# Fitting a minibinder to a Cytophagales RNA-binding protein

The site on this target, an RNA-binding protein from Cytophagales, posed a problem of mixed chemistry. Its helices presented methionine, leucine and valine among lysines, an arginine and a glutamate, with backbone groups also available for hydrogen bonding. A binder had to cover the nonpolar patches while accommodating the polar groups beside them.

The target sequence, possibly one domain of the protein: MLKSFNIEQKFNETNLINSWERVMGLAIAKRTTKIYIKDKKLYVHLSSAPLRHELNMSKNKILVLLAKEFGQPIVNEVILL

The starting design, an 82-residue minibinder: SEEEELKRELKERAEARVDILRINLKAALILGAKARRIPEEEQRRLEARFDRFMAENYDAIYDAFLEALLARARREREAAQQ

Predicted complex (target, then binder):
Amino acid sequence: MLKSFNIEQKFNETNLINSWERVMGLAIAKRTTKIYIKDKKLYVHLSSAPLRHELNMSKNKILVLLAKEFGQPIVNEVILL
Amino acid sequence: SEEEELKRELKERAEARVDILRINLKAALILGAKARRIPEEEQRRLEARFDRFMAENYDAIYDAFLEALLARARREREAAQQ
Repeated sequence: MLKSFNIEQKFNETNLINSWERVMGLAIAKRTTKIYIKDKKLYVHLSSAPLRHELNMSKNKILVLLAKEFGQPIVNEVILL
Repeated sequence: SEEEELKRELKERAEARVDILRINLKAALILGAKARRIPEEEQRRLEARFDRFMAENYDAIYDAFLEALLARARREREAAQQ
């Protein structure tokens, strides 16, 4: 598990994409066009407006799963675009 | 065709809804385990059991979501033709 802030700087896009798929599943990962972390916020670009709307209803749950996946709360907000 | 594209879109939405359902239920499991101060090893076993349950029931859940989406789309198409 990743345990320090230096992990964000070592966390390349491929590792983030894999973690996102593990947390969210294949259906959502397939509709994710860009993903990155900036200032403790996870920015996720989605190719489907209906999916974006539904995921906005679950942001708190997504944060719970992300904290578990990363082993610590590297992000405190999810921004869906 | 329009019908084939709509059906493909609804299948994609059904797939996403299974994932969203799993996300919500797993978050509730994790939060509940933390509130009861369940040891991490036991929590990992509960999470694994949950993941297996979701995997084993994926098709049934997907079919239910797709059936509901198709029924709604049929009603909307009929309303639009009036």

All structures and outcomes here were computed, so they are predictions of binding rather than measurements. Each design was made from, and compared with, the best one so far, called the parent sequence. Every replacement was in the binder's first helix, which supplied nearly all its contacts.

## Along the binder's first helix

The first design had glycine in place of Glu12 and valine in place of Ile23. Glu12 had formed a salt bridge with the target's Arg31, while Ile23 had rested against the target's Met24, Lys61 and Leu65. The pair ranked far lower, and no reliable binding arrangement emerged. One replacement removed a charge and the other shortened a nonpolar side chain, but their effects could not be separated.

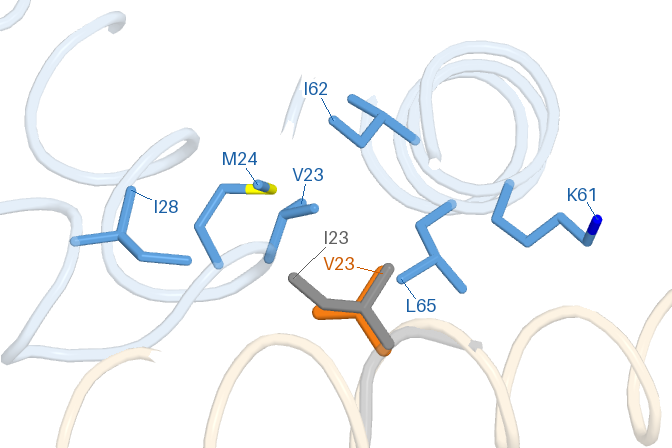
Valine in place of Ile23, overlaid on the parent's pose near the target's Met24, Lys61 and Leu65, with the old side chain gray, the new one orange and target residues blue. Throughout, dashed lines are the polar contacts of just the one model drawn; only those that persist from model to model count as bonds in the text.

Next came tyrosine in place of Asn24, which had hydrogen-bonded to the target's Ser58 and leaned on its Lys61. This was predicted to stabilize the complex, and the design became the parent sequence. Tyr24 gave up the hydrogen bond but stayed against Lys61. A lysine has a long hydrocarbon stem beneath its charge, and the ring may have covered it well enough to repay the loss.

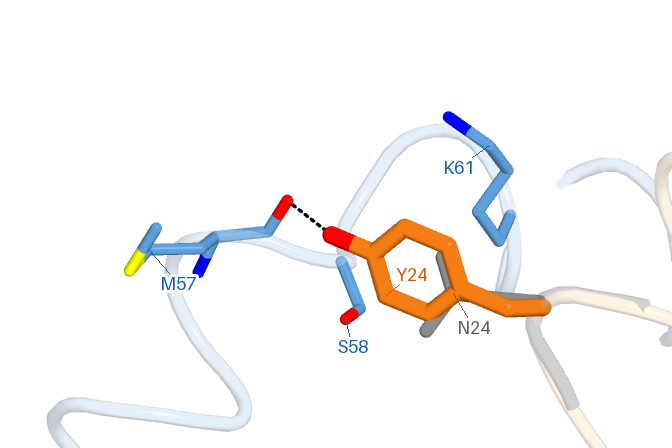
Tyrosine in place of Asn24, with the target's Met57, Ser58 and Lys61.

The third design combined valine in place of Arg17, the salt-bridge partner of the target's Glu54, with alanine in place of Ile23, over the target's Met24 and Leu65. A much weaker binder was expected, and its position on the target was uncertain. Valine cannot pair with a carboxylate, and alanine has little reach into a nonpolar patch, so either could have been responsible.

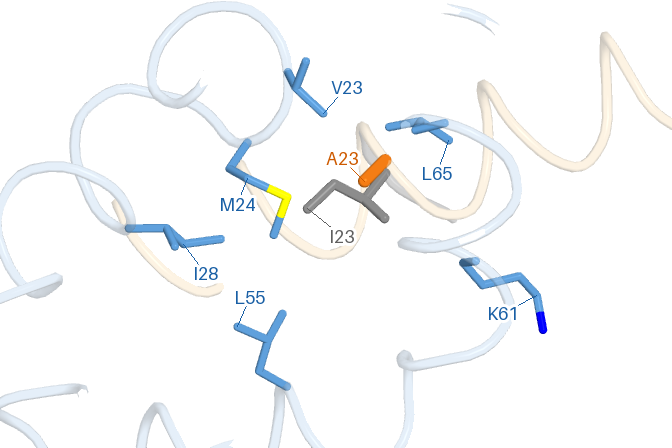
Alanine in place of Ile23, overlaid on the parent's pose near the target's Met24, Lys61 and Leu65.

Leucine in place of Glu12 altered only the residue that lay along the target's Arg31 and paired with its charge. The design ranked lower. Leu12 still touched Arg31, but without a salt bridge, which suggested that in this parent a nonpolar contact was a poor substitute for the ion pair.

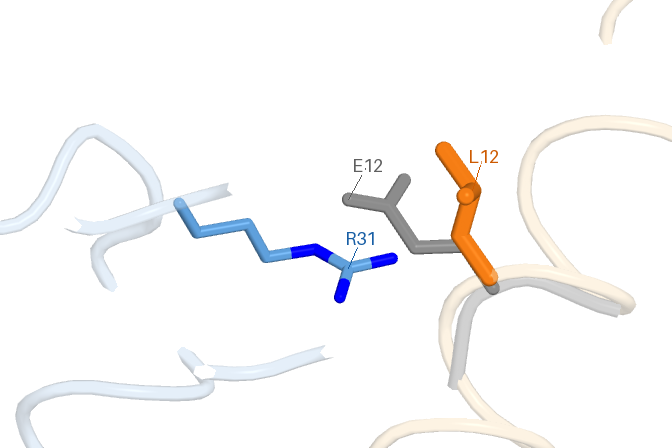
Leucine in place of Glu12, beside the target's Arg31.

## The middle of the interface

Phenylalanine in place of Tyr24 removed just the hydroxyl from the ring lying against the target's Lys61. The complex was predicted to be greatly destabilized, and the binder could not be placed with confidence. Both asparagine and tyrosine have polar tips, so this position may have needed one, although the contacts showed no partner for the hydroxyl and did not explain so large a drop.

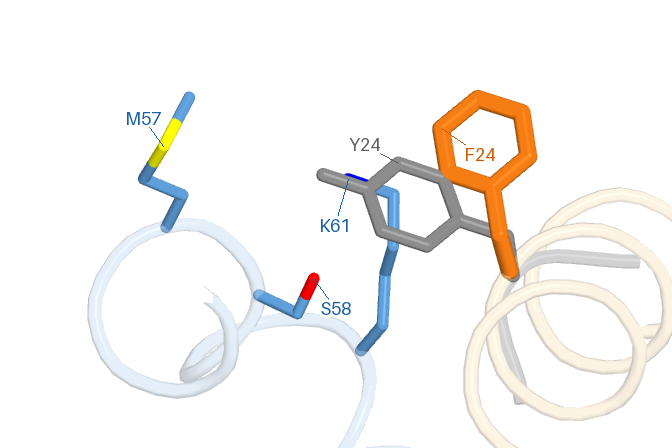
Phenylalanine in place of Tyr24, with the target's Met57, Ser58 and Lys61.

The following design had glutamine in place of the binder's Arg22, which had hydrogen-bonded to the backbone of the target's Val23 and Met24. It ranked far below the parent sequence and yielded no dependable model of the complex. Those target residues lie at the end of a helix, where free carbonyls often welcome a positive group. Glutamine, shorter and neutral, probably could not serve them as arginine had.

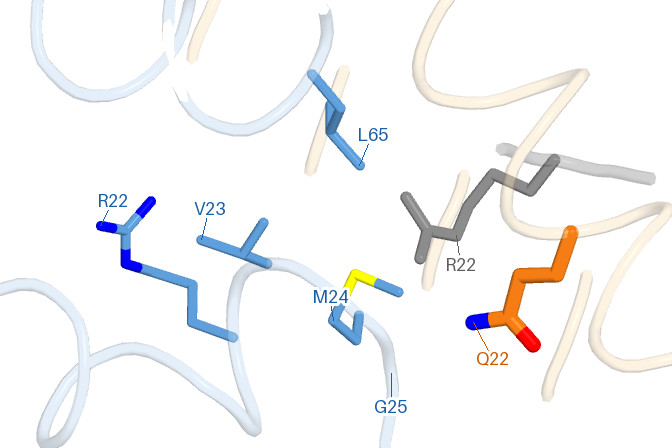
Glutamine in place of the binder's Arg22, near the target's Val23, Met24 and Gly25.

Glutamate in place of Arg17 was then paired with leucine in place of Ile23, again involving the salt bridge to the target's Glu54 and the contact with its Met24 and Leu65. The expectation was a far weaker binder, with no clear mode of binding. Glutamate would have faced a like charge, and leucine branches differently from isoleucine, but neither could be blamed individually.

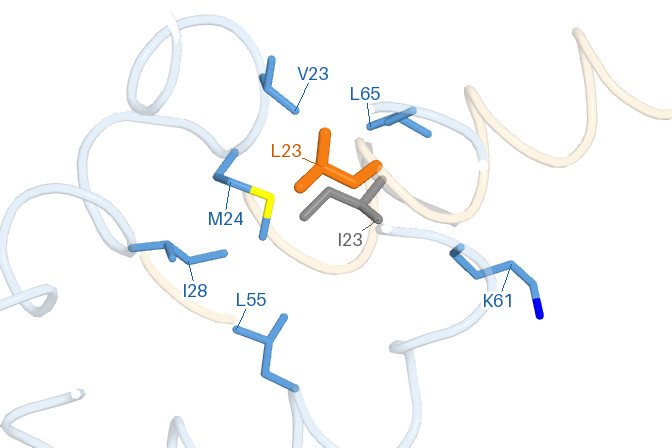
Leucine in place of Ile23, overlaid on the parent's pose near the target's Met24, Leu55 and Leu65.

## The target's Val64 and Leu65, and its Gly25 loop

Phenylalanine in place of the binder's Ala27 put a ring where a methyl group had met the target's Lys61 and Val64. This was predicted to destabilize the complex. Phe27 kept both partners, but the binder's Ile30 and Leu31 lost Val64, and its Ile23 lost Lys61. Farther away, the binder's Glu9, Arg13 and Glu15 gained contacts with the target's Pro50, Glu54 and Arg31, respectively. The ring seemed to have wedged one end of the helix away.

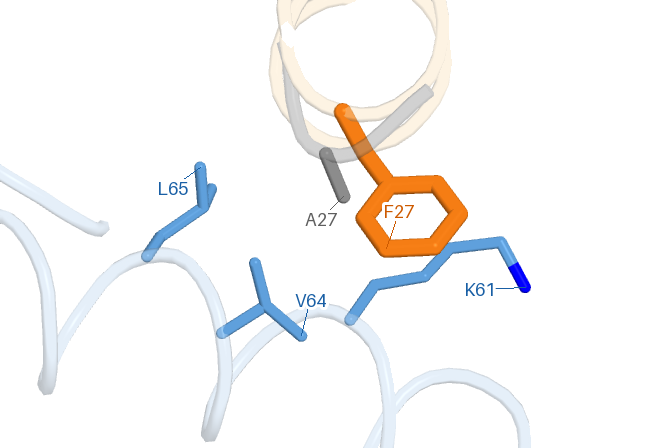
Phenylalanine in place of the binder's Ala27, with the target's Lys61, Val64 and Leu65.

Another design used leucine in place of Asp19, which had nestled against the target's Gly25 and Ile28 and hydrogen-bonded to the backbone of its Ala27. A lower ranking followed. Leu19 retained only Ile28, and the binder's Ile30 slipped off the target's Val64. New polar contacts from the binder's Glu12, Arg13 and Glu15 did not compensate. Aspartate had probably satisfied a backbone amide that leucine could not.

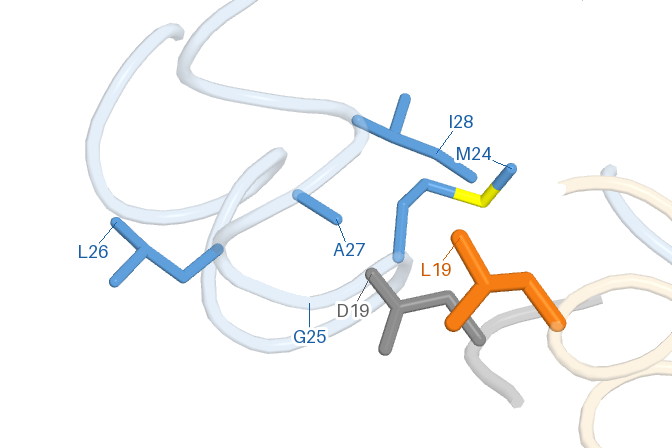
Leucine in place of Asp19, beside the target's Gly25, Ala27 and Ile28.

With phenylalanine in place of Ile30, attention moved to the contact with the target's Val64 and Lys68. This design was expected to be a weaker binder. Phe30 reached both residues, but the binder's Ala27 shifted from the target's Val64 to Leu65, hinting that the flat ring seated the helix less snugly than the branched isoleucine.

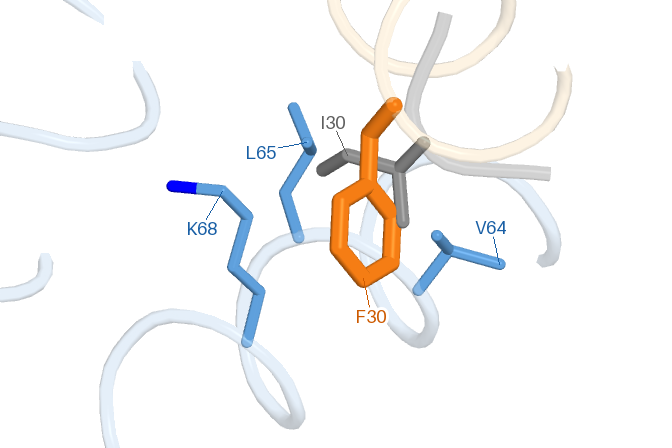
Phenylalanine in place of Ile30, with the target's Val64, Leu65 and Lys68.

Arginine in place of Asp19 and glutamate in place of Ile30 together changed the contacts at the target's Gly25 loop and at its Val64 and Lys68. The design ranked far lower, with the binder's placement unresolved. Arginine could not accept a backbone hydrogen bond as aspartate does, and glutamate would have put a charge beside a valine. Either or both may have mattered.

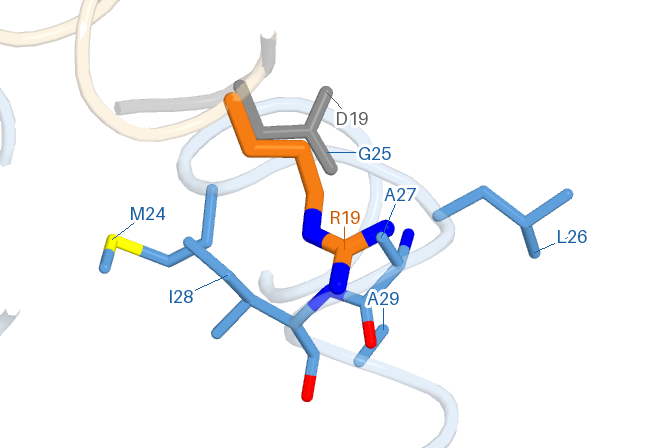
Arginine in place of Asp19, overlaid on the parent's pose near the target's Gly25, Ala27 and Ile28.

Phenylalanine in place of Lys26 offered a ring to the target's Leu65, which the lysine had touched. Severe destabilization was predicted, and no trustworthy complex was obtained. A flexible lysine can lay its stem on a leucine while keeping its charge in water, and a rigid ring may not have fitted the same space.

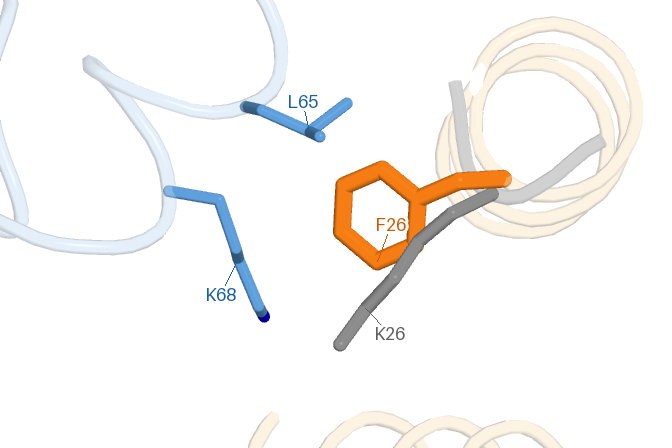
Phenylalanine in place of Lys26, overlaid on the parent's pose near the target's Leu65 and Lys68.

Methionine in place of Ile30 brought an unbranched side chain to the spot between the target's Val64 and Lys68. It ranked far below its parent. Met30 touched only Lys68, and the binder's Ala27 lost Val64 too. As with phenylalanine, being nonpolar was apparently not enough without isoleucine's compact shape.

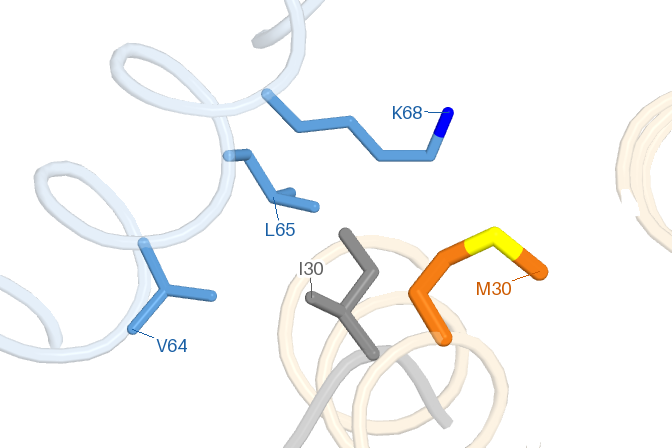
Methionine in place of Ile30, with the target's Val64, Leu65 and Lys68.

## From the target's Pro50 to its Val64

Tyrosine in place of Ala16 enlarged a residue that had only grazed the target's Ala27 and Leu51. This was predicted to stabilize the complex greatly, and the design became the parent sequence. Tyr16 lay against the target's Pro50 and Leu51 and hydrogen-bonded to the Leu51 backbone, while the binder's Glu15 gained a salt bridge to the target's Arg31. The tyrosine probably filled vacant space, burying nonpolar surface and securing a polar partner at once.

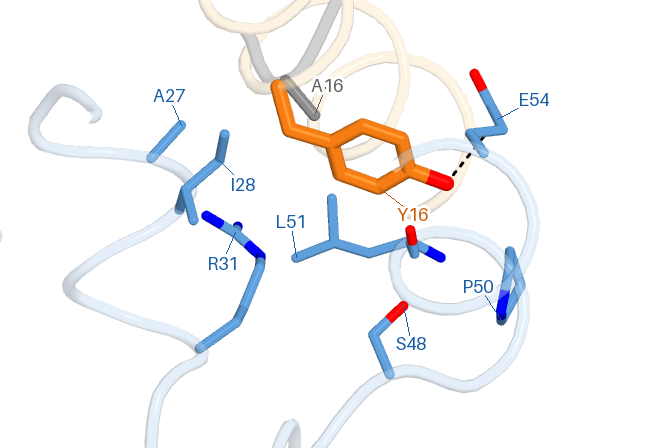
Tyrosine in place of Ala16, among the target's Arg31, Pro50, Leu51 and Glu54.

Tyrosine in place of Leu31 introduced the same side chain where the binder had touched the target's Val64. A much weaker binder was expected. Tyr31 found no lasting partner, and the binder's Ala27 also lost Val64. The ring may have been too large and rigid to sit where leucine had.

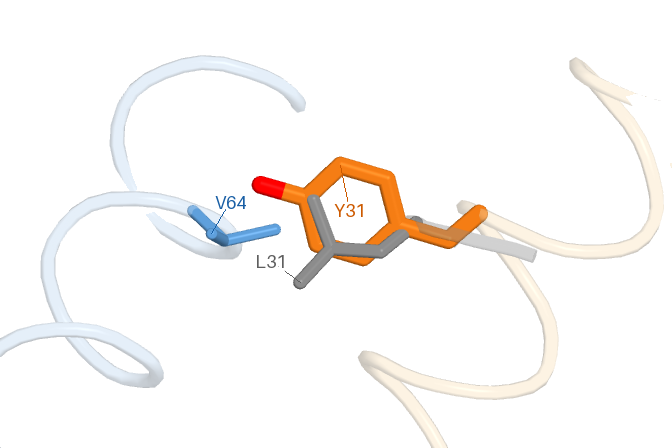
Tyrosine in place of Leu31, near the target's Val64.

Glycine in place of Glu12 was next combined with lysine in place of Arg17, at the salt bridges to the target's Arg31 and Glu54, respectively. The pair ranked far lower and gave no credible binding geometry. Lysine kept the charge but lacked arginine's reach and paired hydrogen-bond donors, while glycine removed a side chain altogether. This design alone could not apportion the loss.

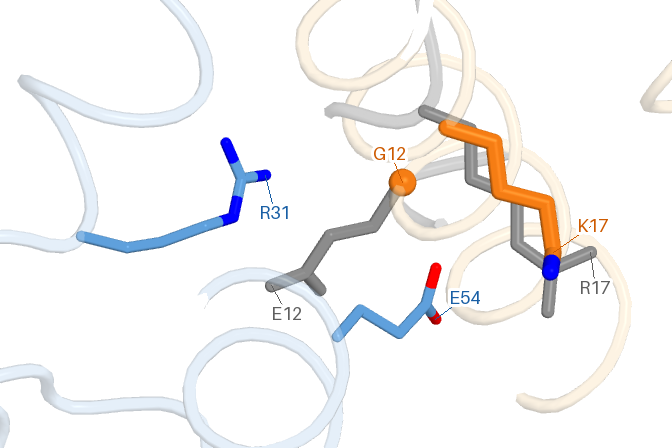
Lysine in place of Arg17 and glycine in place of Glu12, overlaid on the parent's pose near the target's Glu54 and Arg31.

Threonine in place of the binder's Ala27 added a little bulk against the target's Lys61 and Val64. The ranking was essentially unchanged, and the parent sequence was kept. Thr27 held both contacts, although the binder's Ile23 lost Lys61 and its Ile30 lost Val64. The position seemed to tolerate a modest enlargement more readily than a ring.

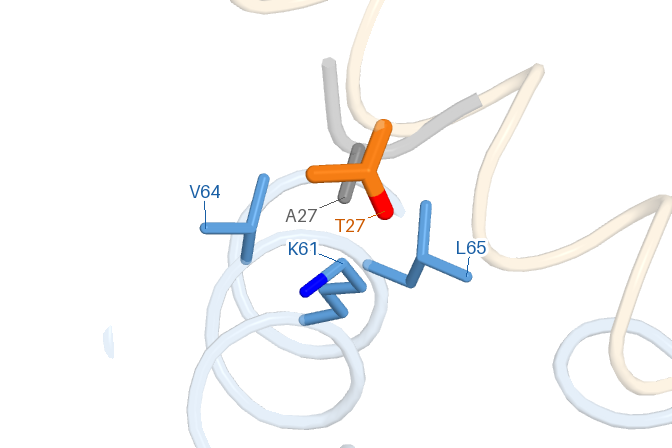
Threonine in place of the binder's Ala27, with the target's Lys61, Val64 and Leu65.

Glycine in place of Glu12 also appeared alongside asparagine in place of Tyr24. The glutamate had paired with the target's Arg31, and the tyrosine had rested on its Lys61. Together they were predicted to stabilize the complex, and both were kept. Asn24 recovered the hydrogen bond to the target's Ser58 and still touched Lys61. Gly12 hardly reached Arg31, but the binder's Tyr16 now met that arginine, and its Glu15 switched from Arg31 to the target's Lys30.

Neither replacement could be credited alone. Glycine was evidently tolerated in this setting, perhaps because Tyr16 took over at Arg31, which cast suspicion on Lys17 in the earlier pairing.

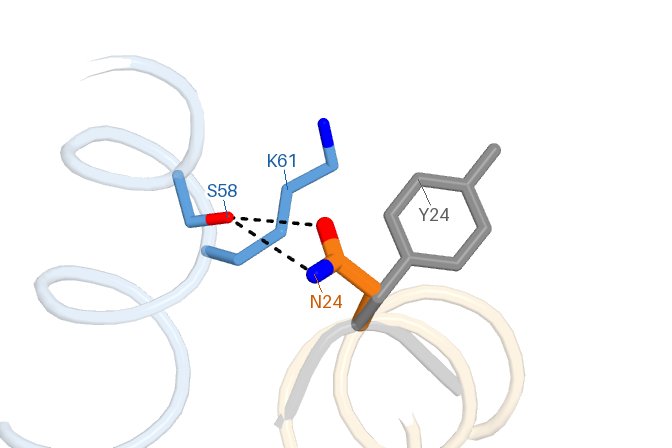
Asparagine in place of Tyr24, with the target's Ser58 and Lys61.

## The whole interface

That last design was the best overall: SEEEELKRELKGRAEYRVDILRINLKAALILGAKARRIPEEEQRRLEARFDRFMAENYDAIYDAFLEALLARARREREAAQQ

It ranked far higher than the starting design, with a confidently predicted interface, yet differed only by glycine in place of Glu12 and tyrosine in place of Ala16.

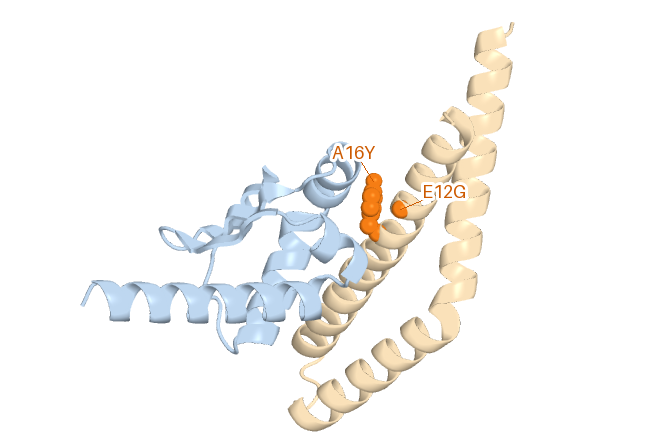
The final complex, with the target pale blue, the binder pale orange and the positions that differ from the start as orange spheres.

The predictions favored tyrosine at binder position 16, covering the target's Pro50, Leu51 and Arg31 and bonding to its backbone. They also favored Asp19 and Arg22 as partners for the backbone around the target's Gly25, and a polar-tipped asparagine or tyrosine at binder position 24. The binder's Arg17, opposite Glu54, and Ile23, over Met24 and Leu65, looked worth keeping, although neither was ever replaced alone. Its Ile20 against Glu54 and Leu55, and Glu47 against Lys68, went untested.

Around the target's Val64 and Leu65, the predictions favored close fit over bulk: the binder's flexible Lys26, a small residue at position 27, and the branched Ile30 and Leu31. They disfavored aromatic rings at all four positions, methionine at 30, and nonpolar substitutes for the polar residues at 12, 19 and 24. The largest predicted gain came where the binder had left space unused and one side chain could supply both packing and a hydrogen bond.